The target was a cupin from Kibdelosporangium aridum, a member of a protein superfamily built around a small β-barrel.

Target sequence: MIVVENARMAETPNAVLASLATPSLGSKDLSTWRVSMQEGAQGPVHAIDREQVWVTLAGTVEFIADGSAKLVRTGQAAILPAGEVRQVRVVDGPVEALVCMSVGGFASVPGSDARHPLPWAE

Starting design, a 74-residue minibinder: MSNEEIDKAVEKLAEKVKERLRKRGKEKYLSEDSKVDLILYLVNYVREKVEEDPERDPSSEEDAEEFLKKYLKN

Co-folded model of the target and the binder:
Amino acid sequence: MIVVENARMAETPNAVLASLATPSLGSKDLSTWRVSMQEGAQGPVHAIDREQVWVTLAGTVEFIADGSAKLVRTGQAAILPAGEVRQVRVVDGPVEALVCMSVGGFASVPGSDARHPLPWAE
Amino acid sequence: MSNEEIDKAVEKLAEKVKERLRKRGKEKYLSEDSKVDLILYLVNYVREKVEEDPERDPSSEEDAEEFLKKYLKN
Repeated sequence: MIVVENARMAETPNAVLASLATPSLGSKDLSTWRVSMQEGAQGPVHAIDREQVWVTLAGTVEFIADGSAKLVRTGQAAILPAGEVRQVRVVDGPVEALVCMSVGGFASVPGSDARHPLPWAE
Repeated sequence: MSNEEIDKAVEKLAEKVKERLRKRGKEKYLSEDSKVDLILYLVNYVREKVEEDPERDPSSEEDAEEFLKKYLKN
């Protein structure tokens, strides 16, 4: 068993992302990271080609997908299907969350052919 | 506009936005670890503008300023 000592960090205007267990840090099958978002923050509209699980550890977010919006409160989890276009918004910040997915996921936006790896998941 | 044309507009807009971020001391958002977030938002912006007016090329200097006003308020 491995205890991960050296997290990779990324900062954007909408979030701070901290790698936890990822392939570059020694995992084989799963990528995990922590997300911190402040009041008023929101992510981009996009899809990922792997299922993701979002667990809210503090605060509340809303996921907008498939014409509807659902809250994910502290202690709840969201299952984000592979290929589903979605957007996350902070409803009650600050937010802390854990995200998991299988290794090798790419982000995309409808109408663009480009596919983008997620550095914090690698 | 085709996907290829959208991707080209994103590239043009991205260069103007990157220059502005550097000038404003916000280069941390351009790192290899962070820039995917910026790219996804740029595609969101271009897609939105083309949906509003399919004949528009939303990669002007004015578009870069409008994009950044929203992006940095996030």

The site consisted largely of loops. It took in the target's stretch from Arg8 to Asn14, a loop around Pro44, and the segment from Ala107 to Trp120. The binder laid its third helix across this surface, with further contacts from its other helices and its C-terminus. All structures and outcomes here came from prediction, not from experiment.

## Trial 1: positions 29, 32 and 41

The binder substitutions p.Tyr29His, p.Glu32Asp and p.Tyr41Leu were together computed to be unfavorable. His29 still met target Pro13 but lost Glu11 and Thr12, while Asp32 settled closer to target Pro119. Leu41 retained target Pro44 without the tyrosine's hydrogen bonds. The salt bridge from binder Lys28 to target Glu11 also disappeared, leaving several possible causes.

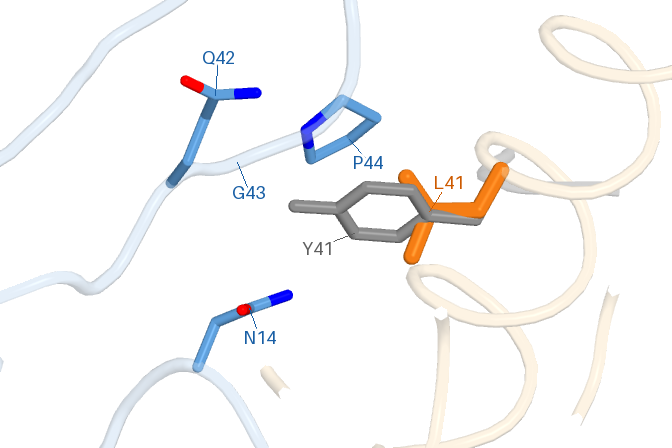
The p.Tyr41Leu substitution near target Asn14, Gln42, Gly43 and Pro44, with the old side chain in gray, the new one in orange and target residues in blue. In every panel, a dashed line is a polar contact in that particular model; the text counts only contacts that most of the models share.

## Trial 2: positions 33, 40 and 47

With p.Asp33Phe, p.Leu40Ala and p.Arg47His, computed binding went down. Phe33 reached target Pro119 and Trp120 but could not pair with Arg8. Leu40 had nestled among target Pro44, His46, Ala107 and Val109, whereas the small alanine reached only Pro44. His47 lost the hydrogen bond to the backbone of target Pro110.

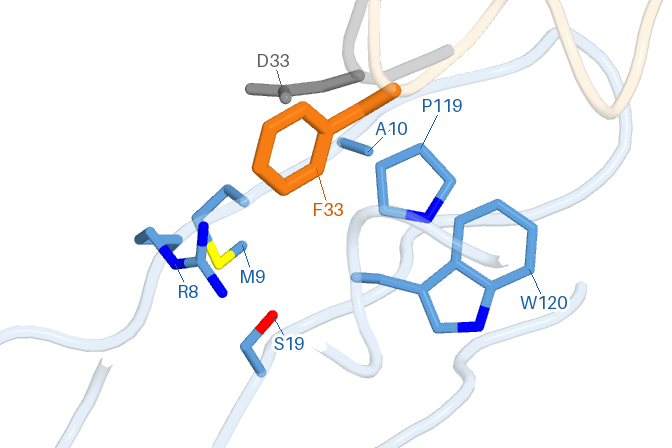
The p.Asp33Phe substitution with target Arg8, Ala10, Pro119 and Trp120.

## Trial 3: positions 3, 33 and 36

Combining p.Asn3Asp, p.Asp33Tyr and p.Val36Leu gave a much poorer predicted binder. Asp3 replaced a hydrogen bond to target Asp113 with a close approach of like charges, and Tyr33 reduced the salt bridge with target Arg8 to a hydrogen bond. Leu36 added target Ala107 and Leu118, but the electrostatic costs may have outweighed any benefit.

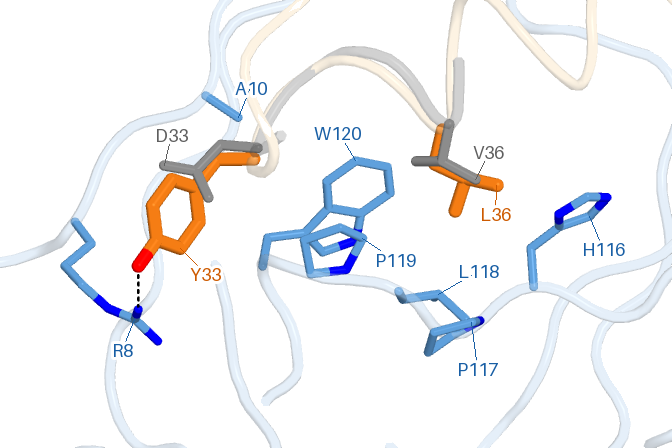
The p.Val36Leu and p.Asp33Tyr substitutions with target Arg8, Ala10 and His116 through Trp120.

## Trial 4: positions 40, 44 and 47

The design carrying p.Leu40Ile, p.Asn44Tyr and p.Arg47Lys came out behind in the prediction. The β-branched Ile40 gained target His116 but lost His46 and Ala107. Tyr44 reached target Val109 while giving up asparagine's hydrogen bond to the Val45 backbone. Lys47 preserved arginine's contacts, making the other two substitutions likelier causes.

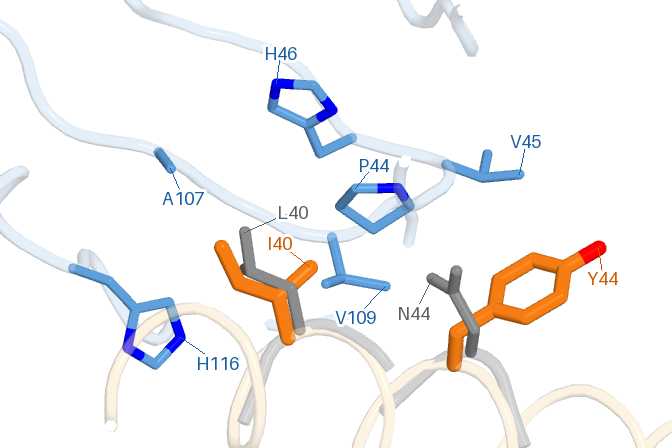
The p.Leu40Ile and p.Asn44Tyr substitutions with target Pro44, Val45, His46, Ala107, Val109 and His116.

## Trial 5: positions 6, 28 and 71

Predicted affinity was lower with p.Ile6Phe, p.Lys28Asn and p.Tyr71Phe. Phe6 only grazed the target, and Phe71 rested against target Pro13 as tyrosine had. The clearest loss was the salt bridge to target Glu11, which the short, neutral Asn28 could not form, although its cost was not isolated.

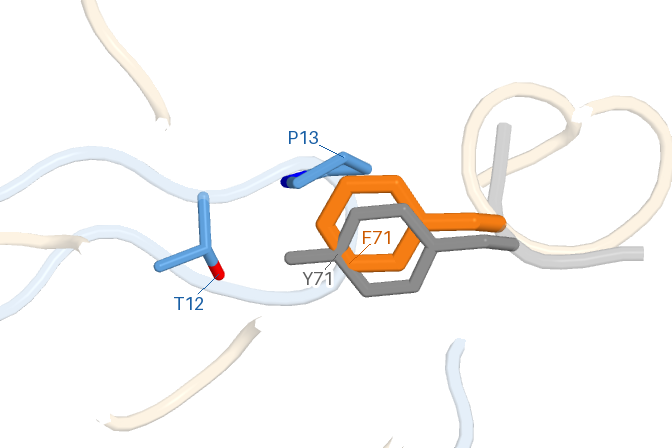
The p.Tyr71Phe substitution beside target Thr12 and Pro13.

## Trial 6: positions 33, 40 and 72

After p.Asp33Asn, p.Leu40Ala and p.Leu72Ile, computed binding fell sharply. Asn33 touched target Pro119 but left Arg8 and Ala10, and Ala40 again vacated most of leucine's niche. Closer contact between Ile72 and target Pro13 apparently could not offset losing both a charge pair and hydrophobic bulk.

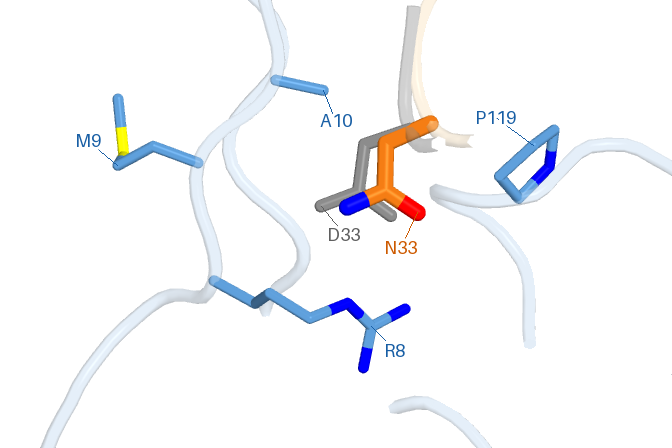
The p.Asp33Asn substitution with target Arg8, Met9, Ala10 and Pro119.

## Trial 7: position 37

On its own, p.Asp37Asn left predicted affinity essentially unchanged. Like the acid, the amide lay against target Thr12 and hydrogen-bonded to Asn14, suggesting that this contact did not need a charge. The starting design remained the best design so far.

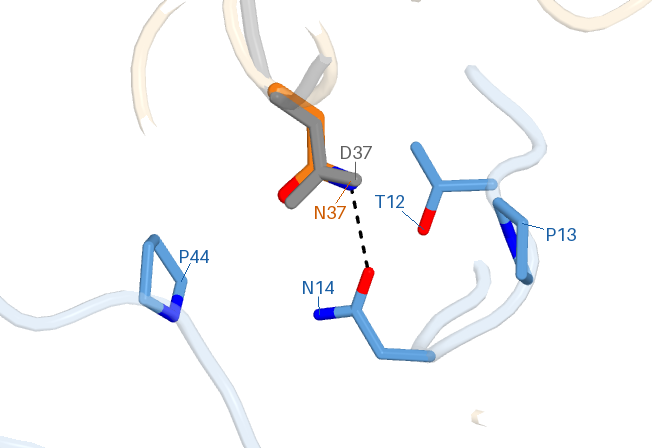
The p.Asp37Asn substitution with target Thr12, Pro13, Asn14 and Pro44.

## Trial 8: position 71

The substitution p.Tyr71Leu was computed to be unfavorable. Leucine still touched target Pro13, but elsewhere binder Asp33 lost its salt bridge to target Arg8. Aromatic rings stack well against proline, so tyrosine may have seated the binder in a way leucine could not.

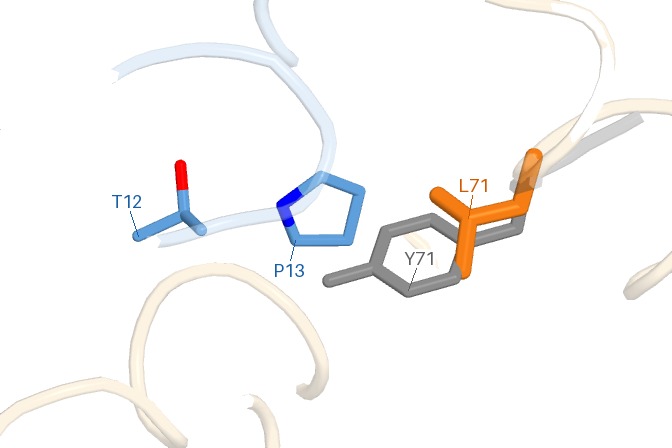
The p.Tyr71Leu substitution beside target Thr12 and Pro13.

## Trial 9: positions 37, 41 and 44

Together, p.Asp37Ser, p.Tyr41Glu and p.Asn44Arg came out far behind in the prediction. Neither Ser37 nor Glu41 hydrogen-bonded to target Asn14, and Glu41 also lost the backbone bonds to target Gln42 and Gly43. Arg44 touched target Val45 without bonding to its backbone. Removing so much polar pairing at once probably contributed.

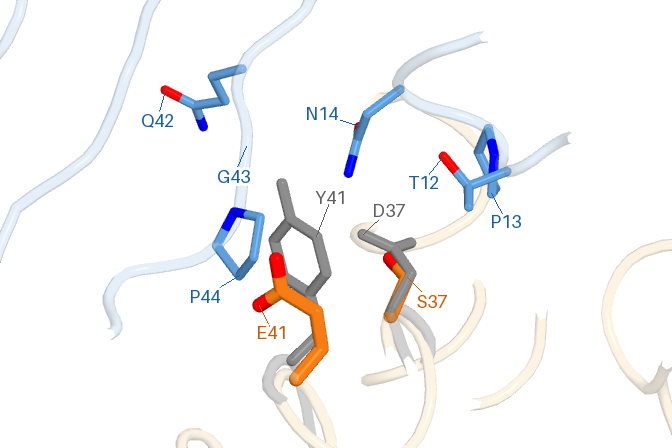
The p.Tyr41Glu and p.Asp37Ser substitutions with target Thr12 to Asn14 and Gln42 to Pro44.

## Trial 10: position 41

The substitution p.Tyr41His gave a better predicted binder, which became the best design so far. The smaller ring stayed against target Gly43 and Pro44 but made none of tyrosine's hydrogen bonds. Those bonds were evidently dispensable, and the contacts did not explain the gain.

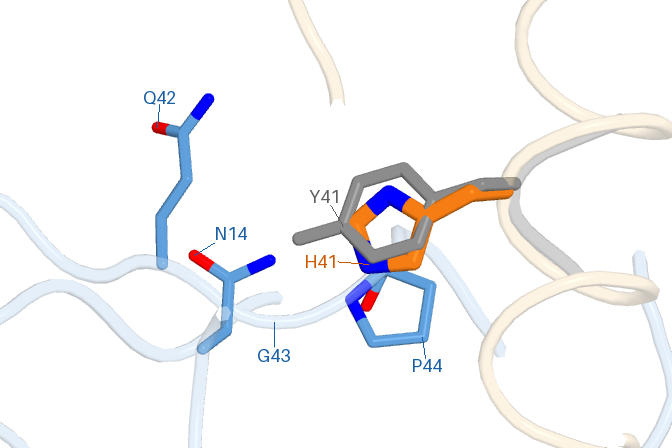
The p.Tyr41His substitution with target Asn14, Gln42, Gly43 and Pro44.

## Trial 11: position 6

Added to the His41 design, p.Ile6Asn made no real difference to computed binding and was not retained. Asparagine hydrogen-bonded to the backbone of target Gly111, which isoleucine had only brushed. A bond at the rim may gain little over bonding to water.

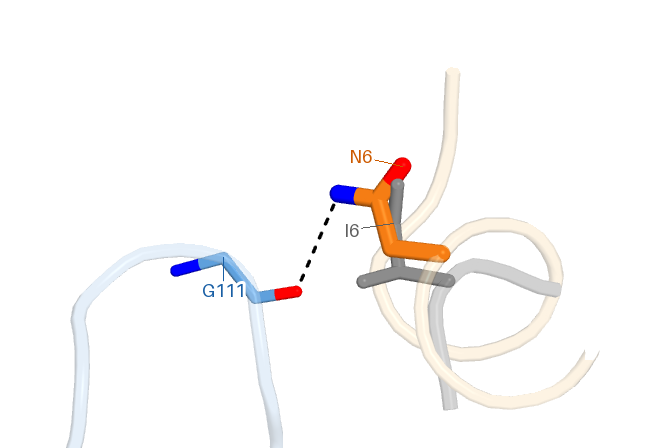
The p.Ile6Asn substitution beside target Gly111.

## Trial 12: position 71

With p.Tyr71Met, predicted affinity was lower. Methionine maintained contact with target Pro13, yet the salt bridge between binder Asp33 and target Arg8 vanished, as it had with leucine. This again suggested that tyrosine helped position the binder.

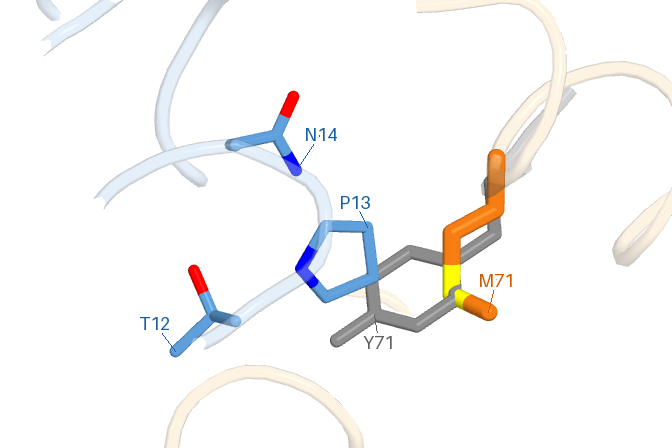
The p.Tyr71Met substitution with target Thr12, Pro13 and Asn14.

## Trial 13: positions 34, 37 and 41

The combination of p.Ser34Gly, p.Asp37Asn and p.His41Ser came out ahead in the prediction and became the best design so far. Gly34 gave up a hydrogen bond to the backbone of target Glu11, and Ser41 scarcely reached target Pro44. Asn37 restored the bond to target Asn14, which Asp37 had lacked in the His41 design. Binder Glu32 gained contact with target Pro119, and binder Asp33 with Trp120. Smaller side chains may have let the helix settle differently, but no single substitution could be credited.

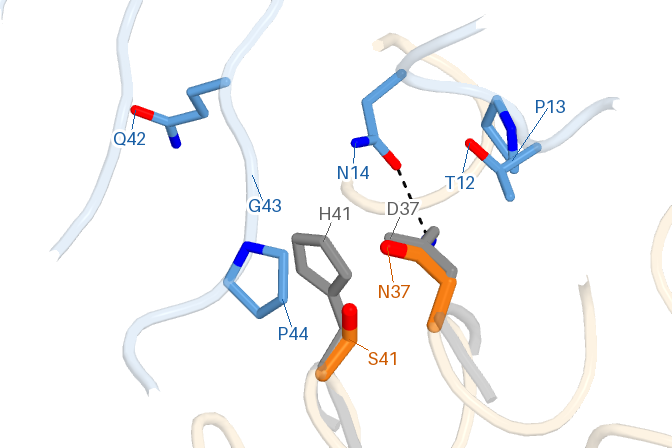
The p.Asp37Asn and p.His41Ser substitutions with target Thr12 to Asn14 and Gln42 to Pro44.

## Trial 14: positions 37, 39 and 44

Introducing p.Asn37Leu, p.Ile39Val and p.Asn44Leu into that design was computed to be strongly unfavorable. Val39 kept its contact with target His116. The leucines touched more of the target but could not hydrogen-bond to its Asn14 or Val45 backbone, and may have covered polar groups without satisfying them. Binder Asn3 also lost target Asp113.

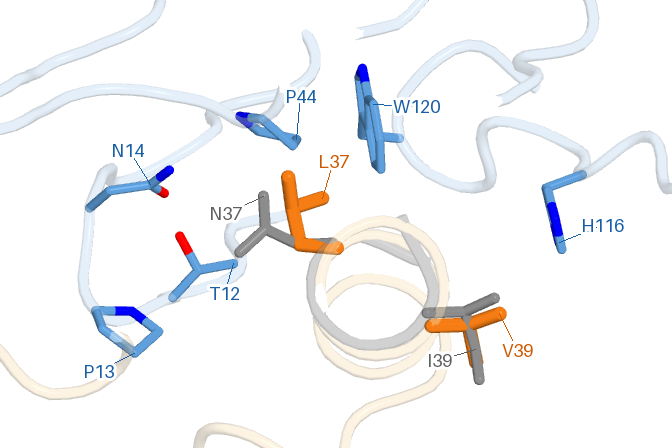
The p.Asn37Leu and p.Ile39Val substitutions with target Thr12, Asn14, Pro44, His116 and Trp120.

## Trial 15: positions 32, 40 and 43

Computed binding went down with p.Glu32Met, p.Leu40Phe and p.Val43Tyr. Met32 stayed against target Pro119, Phe40 added target Ser108 and His116, and Tyr43 hydrogen-bonded to target Ser112. However, binder Asn3 lost target Gly111 and Asp113, perhaps because the bulky rings displaced that loop.

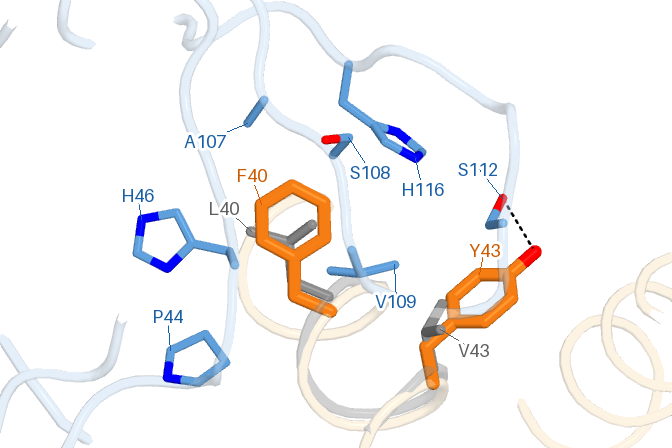
The p.Leu40Phe and p.Val43Tyr substitutions with target Pro44, His46, Ala107, Val109, Ser112 and His116.

## Trial 16: positions 29, 44 and 74

The substitutions p.Tyr29His, p.Asn44Gln and p.Asn74Glu produced a far poorer predicted binder. The original residues had engaged target Glu11 to Asn14, Pro44 and Val45. The variant could not be placed reliably on the target, so its contacts offered no explanation.

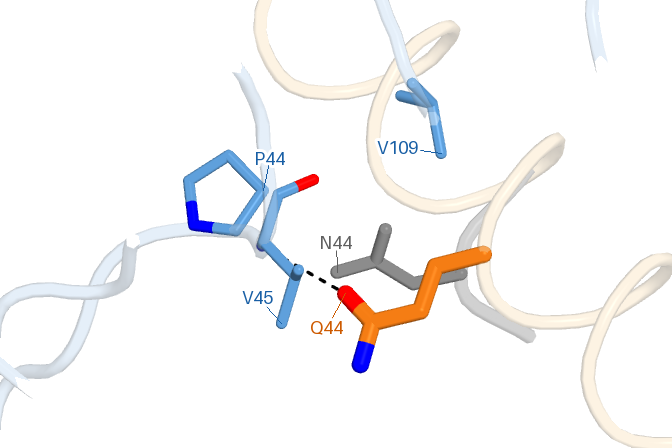
The p.Asn44Gln substitution near target Pro44, Val45 and Val109.

## Trial 17: position 74

Predicted affinity was much lower with p.Asn74Ile alone. The terminal asparagine had rested against target Pro13 and Asn14, whereas isoleucine found no lasting contact. Binder Tyr71 also left target Pro13, and binder Val36 left His116, suggesting a wider shift in the pose.

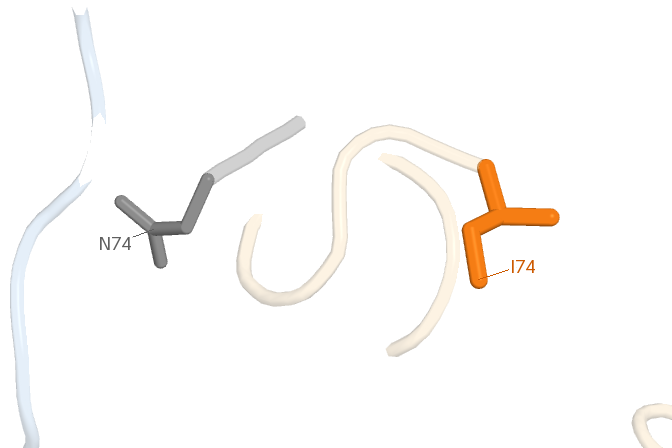
The p.Asn74Ile substitution, with the old binder laid onto the new pose and no target residue close enough to be drawn.

## The resulting design

The best design overall came from trial 13 and differed from the start by p.Ser34Gly, p.Asp37Asn and p.Tyr41Ser. It was a better predicted binder, with a confidently modelled interface.

Final sequence: MSNEEIDKAVEKLAEKVKERLRKRGKEKYLSEDGKVNLILSLVNYVREKVEEDPERDPSSEEDAEEFLKKYLKN

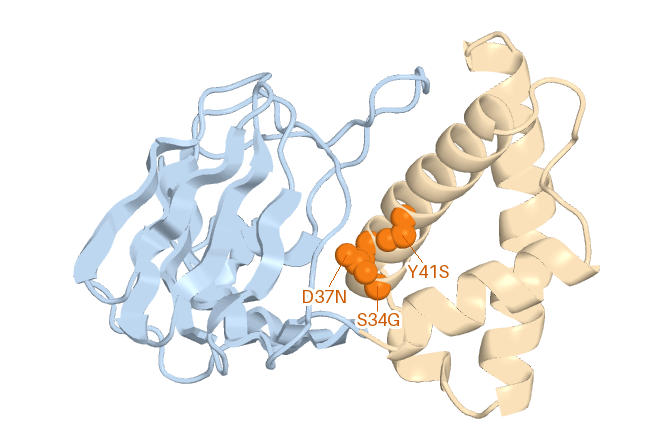
The final complex, with the target in pale blue, the binder in pale orange and the side chains that differ from the start as orange spheres.

The predictions favored a third helix with moderately sized hydrophobic residues: Val36 against target His116, Pro119 and Trp120, Leu40 in the niche by target His46 and Ala107, and Val43 against target Val109. Around these, they favored Asp33 and Lys28 paired with target Arg8 and Glu11, and hydrogen bonds from Asn3, Asn37, Asn44 and Arg47 to target Asp113, Asn14 and the Val45 and Pro110 backbones, respectively. Binder Tyr29, Tyr71 and Asn74 gathered around target Pro13, while position 41 did better with histidine or, in combination, serine than with tyrosine.

Single substitutions argued against an aliphatic residue at binder position 71 and isoleucine at 74. Less certainly, combined substitutions argued against shrinking or enlarging Leu40, breaking the salt bridges, adding an acid near target Asp113, or trading the asparagines' hydrogen bonds for hydrophobic contact.